Paired edits to a minibinder against a GCN5-related N-acetyltransferase

The target is a GCN5-related N-acetyltransferase from Pseudomonadota.

Target sequence: MLRAMVINMISIQQLATLPPQLLDFEREAVDQGFNFVGRLIREWQDGSNRFDKPGECLLAVTDNGTLLGVGGLNVDPYVPDGLTGRLRRLYVANAFRRRGIGEALVAALLQRAEQQFHQVRLSTDTESAAAFYSRLGFRAVEDETATHVKML

Starting binder sequence: MSEEEEELLEEQLRFFRRLISDYYTPEERERLMRRFKRFAKRNSPEEVERLLRKFERNGPPDYDGHYPLRR

Predicted structure:
């Protein structure tokens, strides 16, 4: 077994439609003071952001049909060079945290980003998220529209 | 420093508060207001206005809530 250490039945795949389980993620996120899962759903539904520009994608991690996490990659709307991506909408269900799912999602998103972008930016305002991205090779920046950047 | 500069800052803060009112929870709005106030106090009114127009065009950046692996 070439990669026997990979967890069986866990997969990362690009979404073409939104799974209904995102409604559960939205409820969790709102309870924690965040509305970005709701924005993901609303913007997908009205067509304003379906992660469908060149280089963009929305990925999900599932295990036996259970949604464990989602994460997206957009063209960065604040940097008009066509070569900057932006990580967005990264959410791992509370029950499945501390299992490397967020790390796996970001790794997959960065692998996709390498084909289109020379850098990837994001915004976060918690110390734990900042530490998470620093471990993944992002550096903190002082910018009005981003807090972290990774050169690809 | 002047009374005119203080009035302009207050107008810019009200405008930003309106921009974010329909899209965020109260907690997100407080975090965004705090960040924007910090920027506005450290930069010229012209730089603040330029940022506000960028946000009006593109929306302000979400803090996408990359939920911590623990709190």
């Amino acid at each position: 077994m070439l990669r026997a250490m990979v967890i069986n039945m866990i997969s990362i795949q690009q979404l073409a439609t939104l799974p209904p389980q995102l409604l559960d993620f939205e409820r969790e996120a709102v309870d924690q003071g965040f509305n970005f899962v709701g924005r993901l759903i609303r913007e997908w539904q009205d067509g304003s952001n379906r992660f469908d520009k060149p280089g963009e994608c929305l990925l999900a991690v599932t295990d036996n049909g259970t949604l464990l996490g989602v994460g997206g990659l957009n063209v960065d709307p604040y940097v008009p060079d066509g070569l900057t991506g932006r990580l967005r909408r990264l959410y791992v269900a509370n029950a499945f945290r501390r299992r490397g799912i967020g790390e796996a999602l970001v790794a997959a998103l960065l692998q996709r980003a390498e084909q289109q972008f020379h850098q990837v930016r994001l915004s976060t305002d918690t110390e734990s998220a900042a530490a998470f991205y620093s471990r993944l090779g992002f550096r903190a920046v002082e910018d009005e529209t981003a807090t972290h950047v990774k050169m690809l | 420093m002047s009374e005119e500069e203080e009035e302009l800052l207050e107008e810019q803060l009200r405008f930003f508060r309106r921009l974010i009112s329909d899209y965020y929870t109260p907690e997100e709005r407080e975090r965004l207001m705090r960040r924007f106030k910090r920027f506005a106090k450290r930069n010229s009114p012209e730089e603040v206005e330029r940022l506000l127009r960028k946000f009006e065009r593109n929306g302000p950046p979400d803090y996408d809530g990359h939920y911590p692996l623990r709190r």

All structures and binding effects described here are computed, not measured.

The first mutant, Leu51Met+Tyr67Phe, changes a binder leucine that touches target Glu144 and a tyrosine that hydrogen-bonds to the target's Ala29 backbone amid Gln32, Phe34, Tyr91 and Arg97. In silico it underperforms the starting design, which remains the baseline. No reliable binding mode emerges; loss of the tyrosine hydroxyl may contribute.

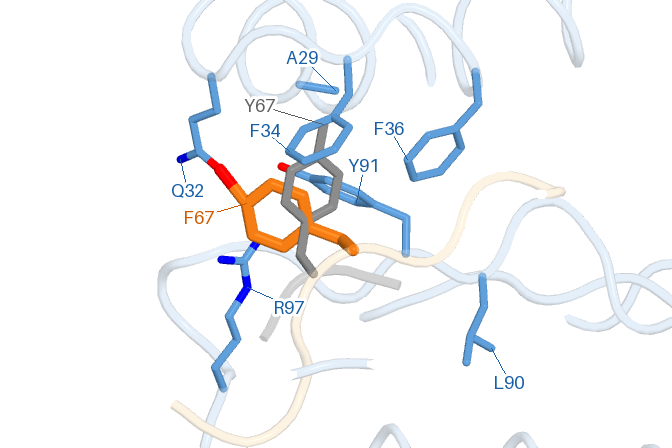
Tyr67Phe, with the old side chain gray, the new one orange, and target residues including Ala29, Phe34 and Tyr91 blue. The close-ups each come from a single predicted structure, whose polar contacts are dashed; a bond that most other predictions lack is treated as absent in the text.

Arg31Tyr+His66Arg replaces an arginine salt-bridged to target Asp125 and a histidine that touches target Leu90 and hydrogen-bonds to Tyr133. The pair is predicted to be damaging. Its placement is uncertain, but a lost charge pair or a long cation among hydrophobic residues could be responsible.

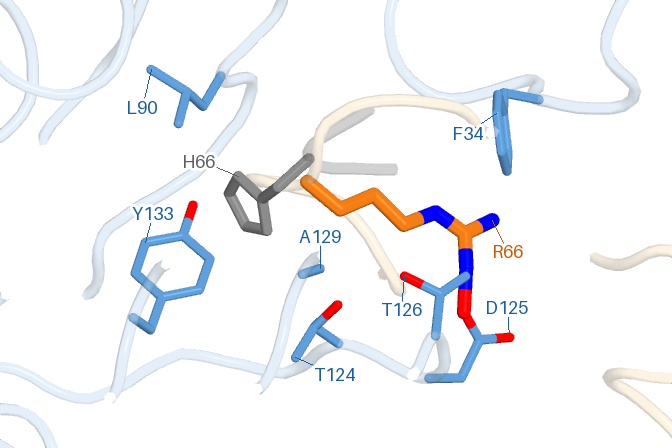
His66Arg with target Leu90, Asp125 and Tyr133.

Tyr67Asp+Pro68Leu alters the loop tyrosine bonded to target Ala29 and the proline resting against target Ser128. This mutant outperforms the baseline in silico, and both edits carry forward. Binder Asp67 hydrogen-bonds to target Ser128, while Leu68 meets target Leu90, Tyr91 and Val92. Removing proline may let the loop bury a larger hydrophobic group, although neither edit is tested alone.

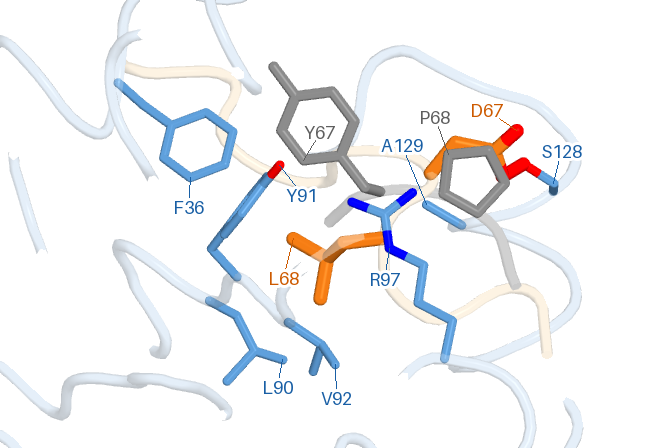
Tyr67Asp+Pro68Leu with target Leu90, Tyr91, Val92 and Ser128.

In Phe36His+Asp64Ile, binder Phe36 has no lasting target contact, whereas Asp64 touches the target's own Phe36, forms a salt bridge with its Arg89 and hydrogen-bonds to its Arg89 and Ser123 backbones. The mutant underperforms in silico and cannot be placed reliably. Isoleucine has neither charge nor side-chain hydrogen bonds, a plausible cost at this polar site.

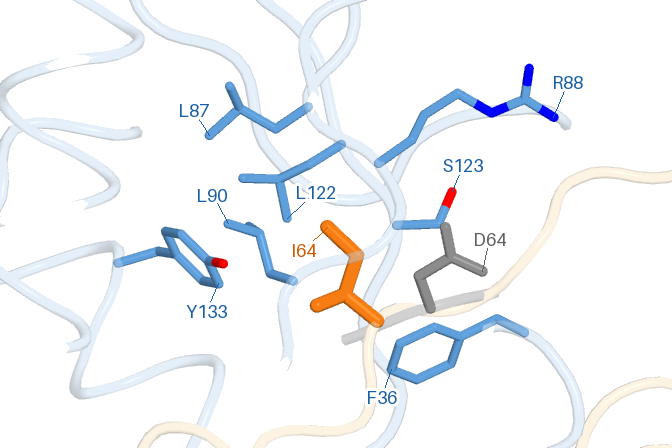
Asp64Ile with target Phe36, Arg88 and Ser123.

Phe36Lys+Asp64Ile puts lysine at the same noncontacting helix position and again removes the aspartate paired with target Arg89. The predicted effect is damaging, with unresolved contacts. The shared isoleucine is a likely cause, though both mutants also lose a phenylalanine that may support the binder's fold.

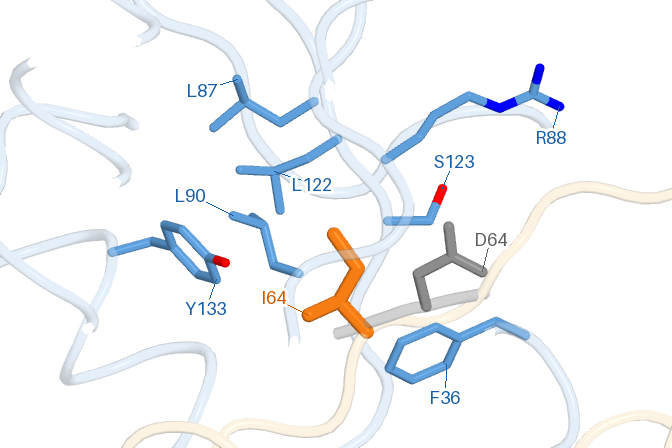
Asp64Ile with target Leu87, Arg88 and Ser123.

Phe36Asp+Gly59Leu combines an acid at that helix position with replacement of a loop glycine whose backbone hydrogen-bonds to target Tyr78. It underperforms by a wide margin in silico, and no dependable complex results. Leucine may disfavor a turn that glycine allows, or aspartate may destabilize the helix.

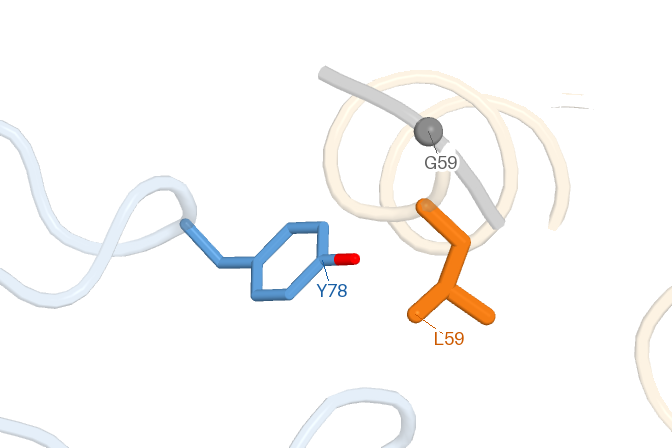
Gly59Leu, overlaid on the baseline's pose, with target Tyr78.

Thr25Met+Asp64Phe exchanges a threonine that hydrogen-bonds to the target's Gly33 backbone and touches its Phe34, along with the aspartate facing target Arg89. These edits are predicted to be damaging. The new contacts are uncertain, but both side chains give up polar groups that probably help position their loops.

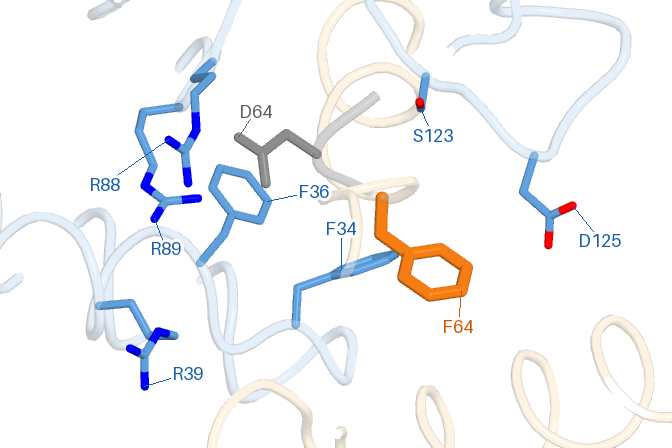
Asp64Phe with target Arg88, Arg89 and Ser123.

Asp67Gln+Leu68Pro changes the aspartate bonded to target Ser128 and the leucine against target Leu90, Tyr91 and Val92. The mutant underperforms in silico. Binder Gln67 reaches target Phe34, Tyr91 and Arg97, and the loop gains backbone hydrogen bonds, but Pro68 only grazes the surface. Binder Asp62 also loses its salt bridge to target Arg88. Losing this and the leucine's packing may outweigh the gains.

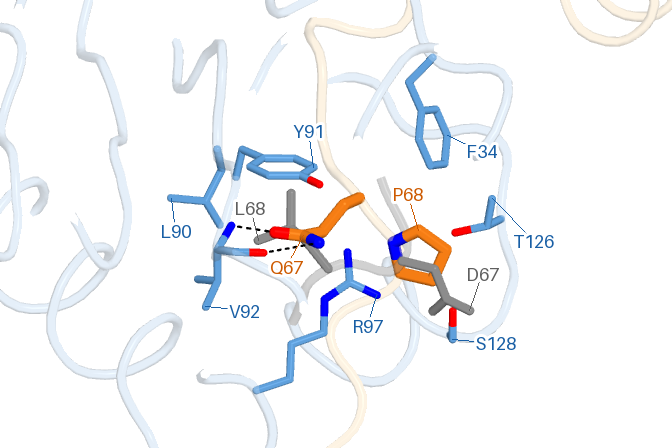
Asp67Gln+Leu68Pro with target Phe34, Leu90, Tyr91 and Arg97.

Asn58Glu+Asp62Glu involves an asparagine that contacts target Pro77 and Tyr78 and an aspartate salt-bridged to target Arg39, Arg88 and Arg89. The combination is predicted to be severely damaging, and its binding geometry is undetermined. Position 62 keeps its charge, so side-chain length may matter there, or the added charge at 58 may be unsuitable.

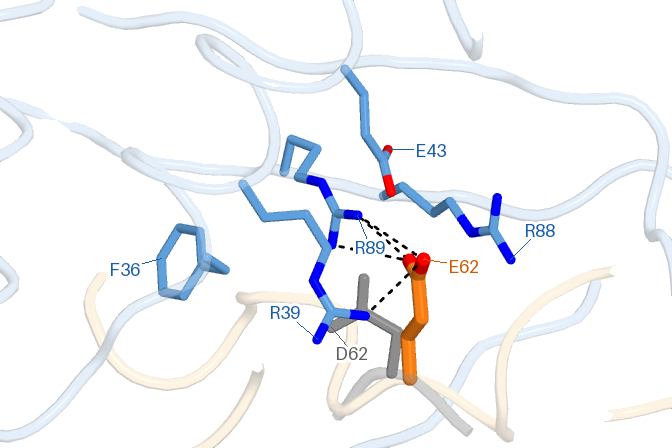
Asp62Glu with target Arg39, Arg88 and Arg89.

His66Gln+Leu68Arg replaces a histidine that now contacts target Gln32 and Phe34, and the leucine beside target Leu90, Tyr91 and Val92. In silico the mutant underperforms, without settling into a clear position. Burying an arginine's charge against that hydrophobic patch is probably costly.

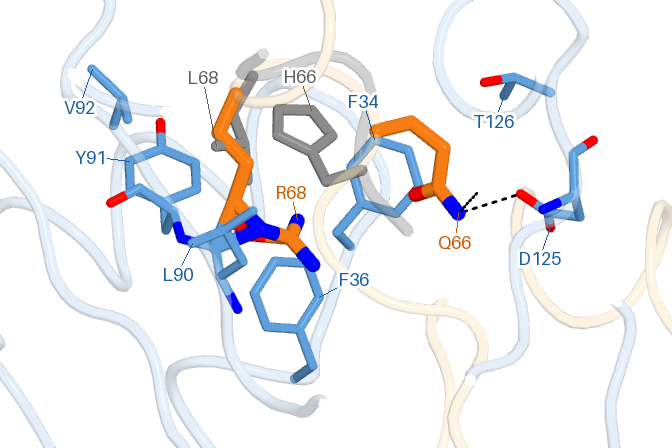
His66Gln+Leu68Arg with target Phe34, Leu90, Tyr91 and Val92.

Arg35Lys+Phe55Tyr edits two helical residues, an arginine that brushes target Glu144 and Thr147 and a phenylalanine lying against target Tyr78 and Thr145. The pair is predicted to be damaging. Binder Tyr55 hydrogen-bonds to the target's Glu144 backbone, and binder Lys35 makes no persistent contact. Elsewhere, binder Thr25 loses packing with target Gly33 and binder Asp62 loses its bridge to target Arg88, which may offset the new bond.

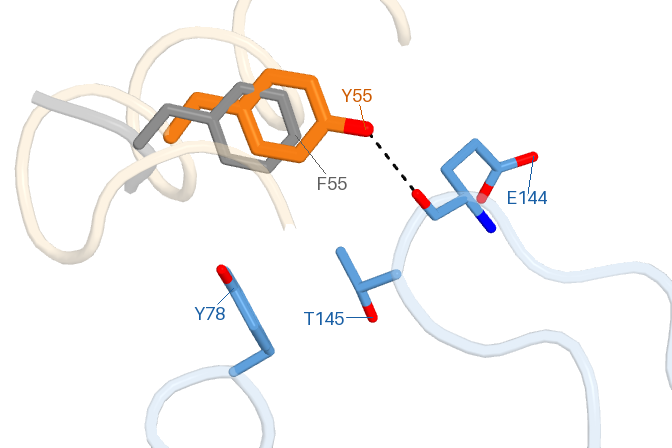
Phe55Tyr with target Tyr78, Glu144 and Thr145.

Asp67Lys+Leu69Lys substitutes the aspartate bonded to target Ser128 and a leucine nestled among target Leu90, Phe132 and Tyr133. It underperforms heavily in silico and yields no trustworthy arrangement. Lysine is presumably a poor match for the aromatic patch, and target Arg97 may repel the added positive charge.

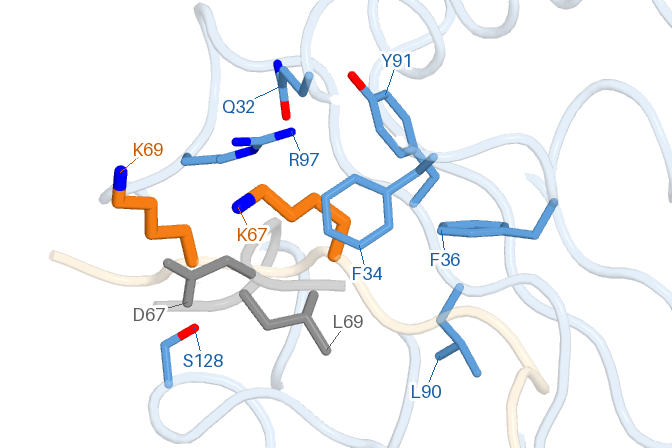
Asp67Lys+Leu69Lys with target Leu90, Arg97 and Ser128.

Tyr63Phe+Asp64Ser alters a tyrosine lying along target Ser123, Thr124 and Asp125, and the aspartate paired with target Arg89. The calculations rate this mutant as damaging. Binder Phe63 retains only target Asp125, while Ser64 keeps the hydrogen bonds to the target backbone but lacks the salt bridge. As with isoleucine and phenylalanine at 64, the missing charge is a plausible cause.

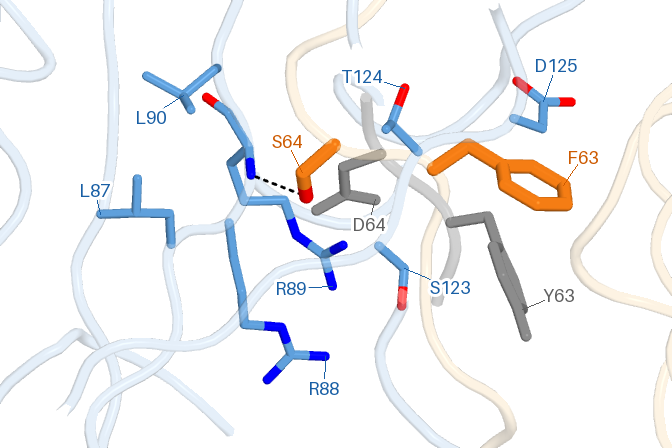
Tyr63Phe+Asp64Ser with target Arg89, Ser123 and Asp125.

Lys54Ile+Asp67Gln changes a helical lysine touching target Tyr78 and the aspartate bonded to target Ser128. The pair is predicted to be advantageous and joins the baseline. Binder Ile54 stays against target Tyr78, Gln67 meets target Phe34, and binder Tyr23 gains contact with target Arg42. Isoleucine may suit the aromatic ring better than lysine does. The result also suggests that proline was the liability in Asp67Gln+Leu68Pro.

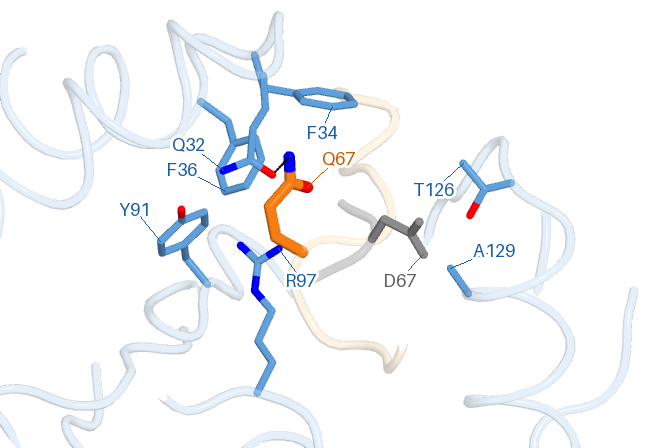
Asp67Gln with target Phe34, Tyr91 and Thr126.

Glu27Tyr+Phe55Tyr replaces a helical glutamate beside target Gly33 and the phenylalanine, which now touches target Thr145. In silico the mutant outperforms the baseline and replaces it. Binder Tyr27 lies against target Phe34, Tyr55 against target Tyr78, and binder His66 gains target Leu122. Aromatic packing is a likely benefit, but Phe55Tyr also appears in an underperforming mutant, so the gain may depend on Tyr27 or the neighboring Ile54.

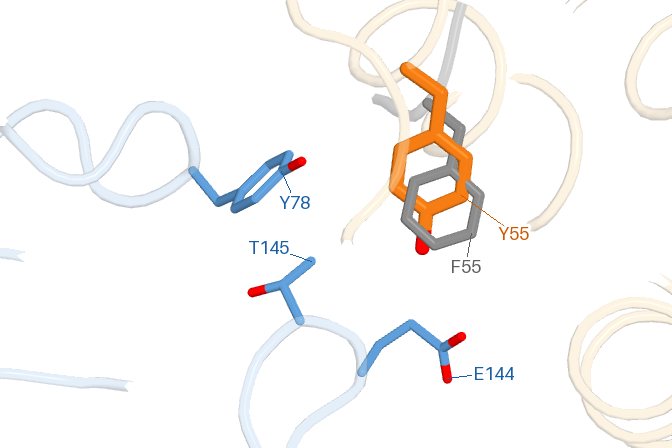
Phe55Tyr with target Tyr78, Glu144 and Thr145.

Phe39Trp+Leu51Ala enlarges a binder residue touching target Glu144 and shortens one that skims target Glu144 and Thr145. The edits are predicted to be strongly damaging, and the bound orientation is unclear. These sparse contacts do not explain so large an effect; disturbed packing between the binder's helices is one possibility.

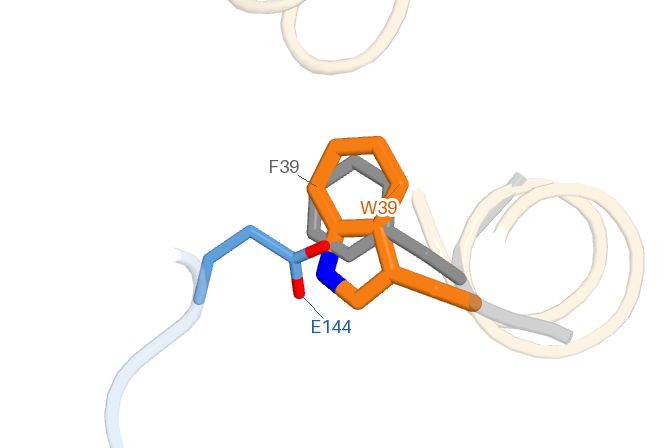
Phe39Trp, overlaid on the baseline's pose, with target Glu144.

The best design overall carries Glu27Tyr+Lys54Ile+Phe55Tyr+Tyr67Gln+Pro68Leu. It far outperforms the starting binder in silico, and its interface is modelled with confidence.

Final binder sequence: MSEEEEELLEEQLRFFRRLISDYYTPYERERLMRRFKRFAKRNSPEEVERLLRIYERNGPPDYDGHQLLRR

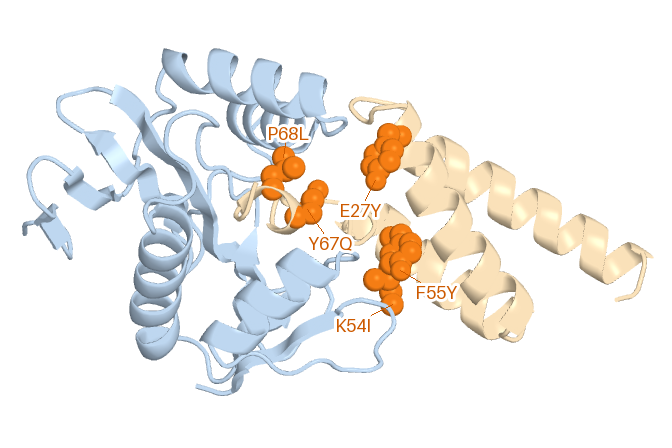
The final complex, with the target pale blue, the binder pale orange and side chains that differ from the start as orange spheres.

The predictions favor a binder whose C-terminal loop offers short acids followed by hydrophobic side chains. Binder Asp62 and Asp64 pair with the target's cluster of Arg39, Arg88 and Arg89. Binder Leu68 covers target Phe34, Phe36 and Tyr91 in the final model, and Leu69 covers target Leu90 and Phe132. Rings that can hydrogen-bond suit binder positions 63 and 66, with tyrosine at target Asp125 and histidine at target Tyr133, while neutral glutamine serves at 67. Outside this loop, the favored design sets Tyr27 against target Phe34 and both Ile54 and Tyr55 against target Tyr78. It also keeps Thr25 bonded to target Gly33 and Arg31 paired with target Asp125.

Because the edits come in pairs, single-position preferences remain inferences. With that caveat, the predictions argue against removing the binder's charge at 64, lengthening its acid at 62, placing positive residues at 66 to 69 or proline at 68, replacing Gly59 with a bulky residue, and altering the binder's Phe36, Phe39 or Leu51, which may support its fold.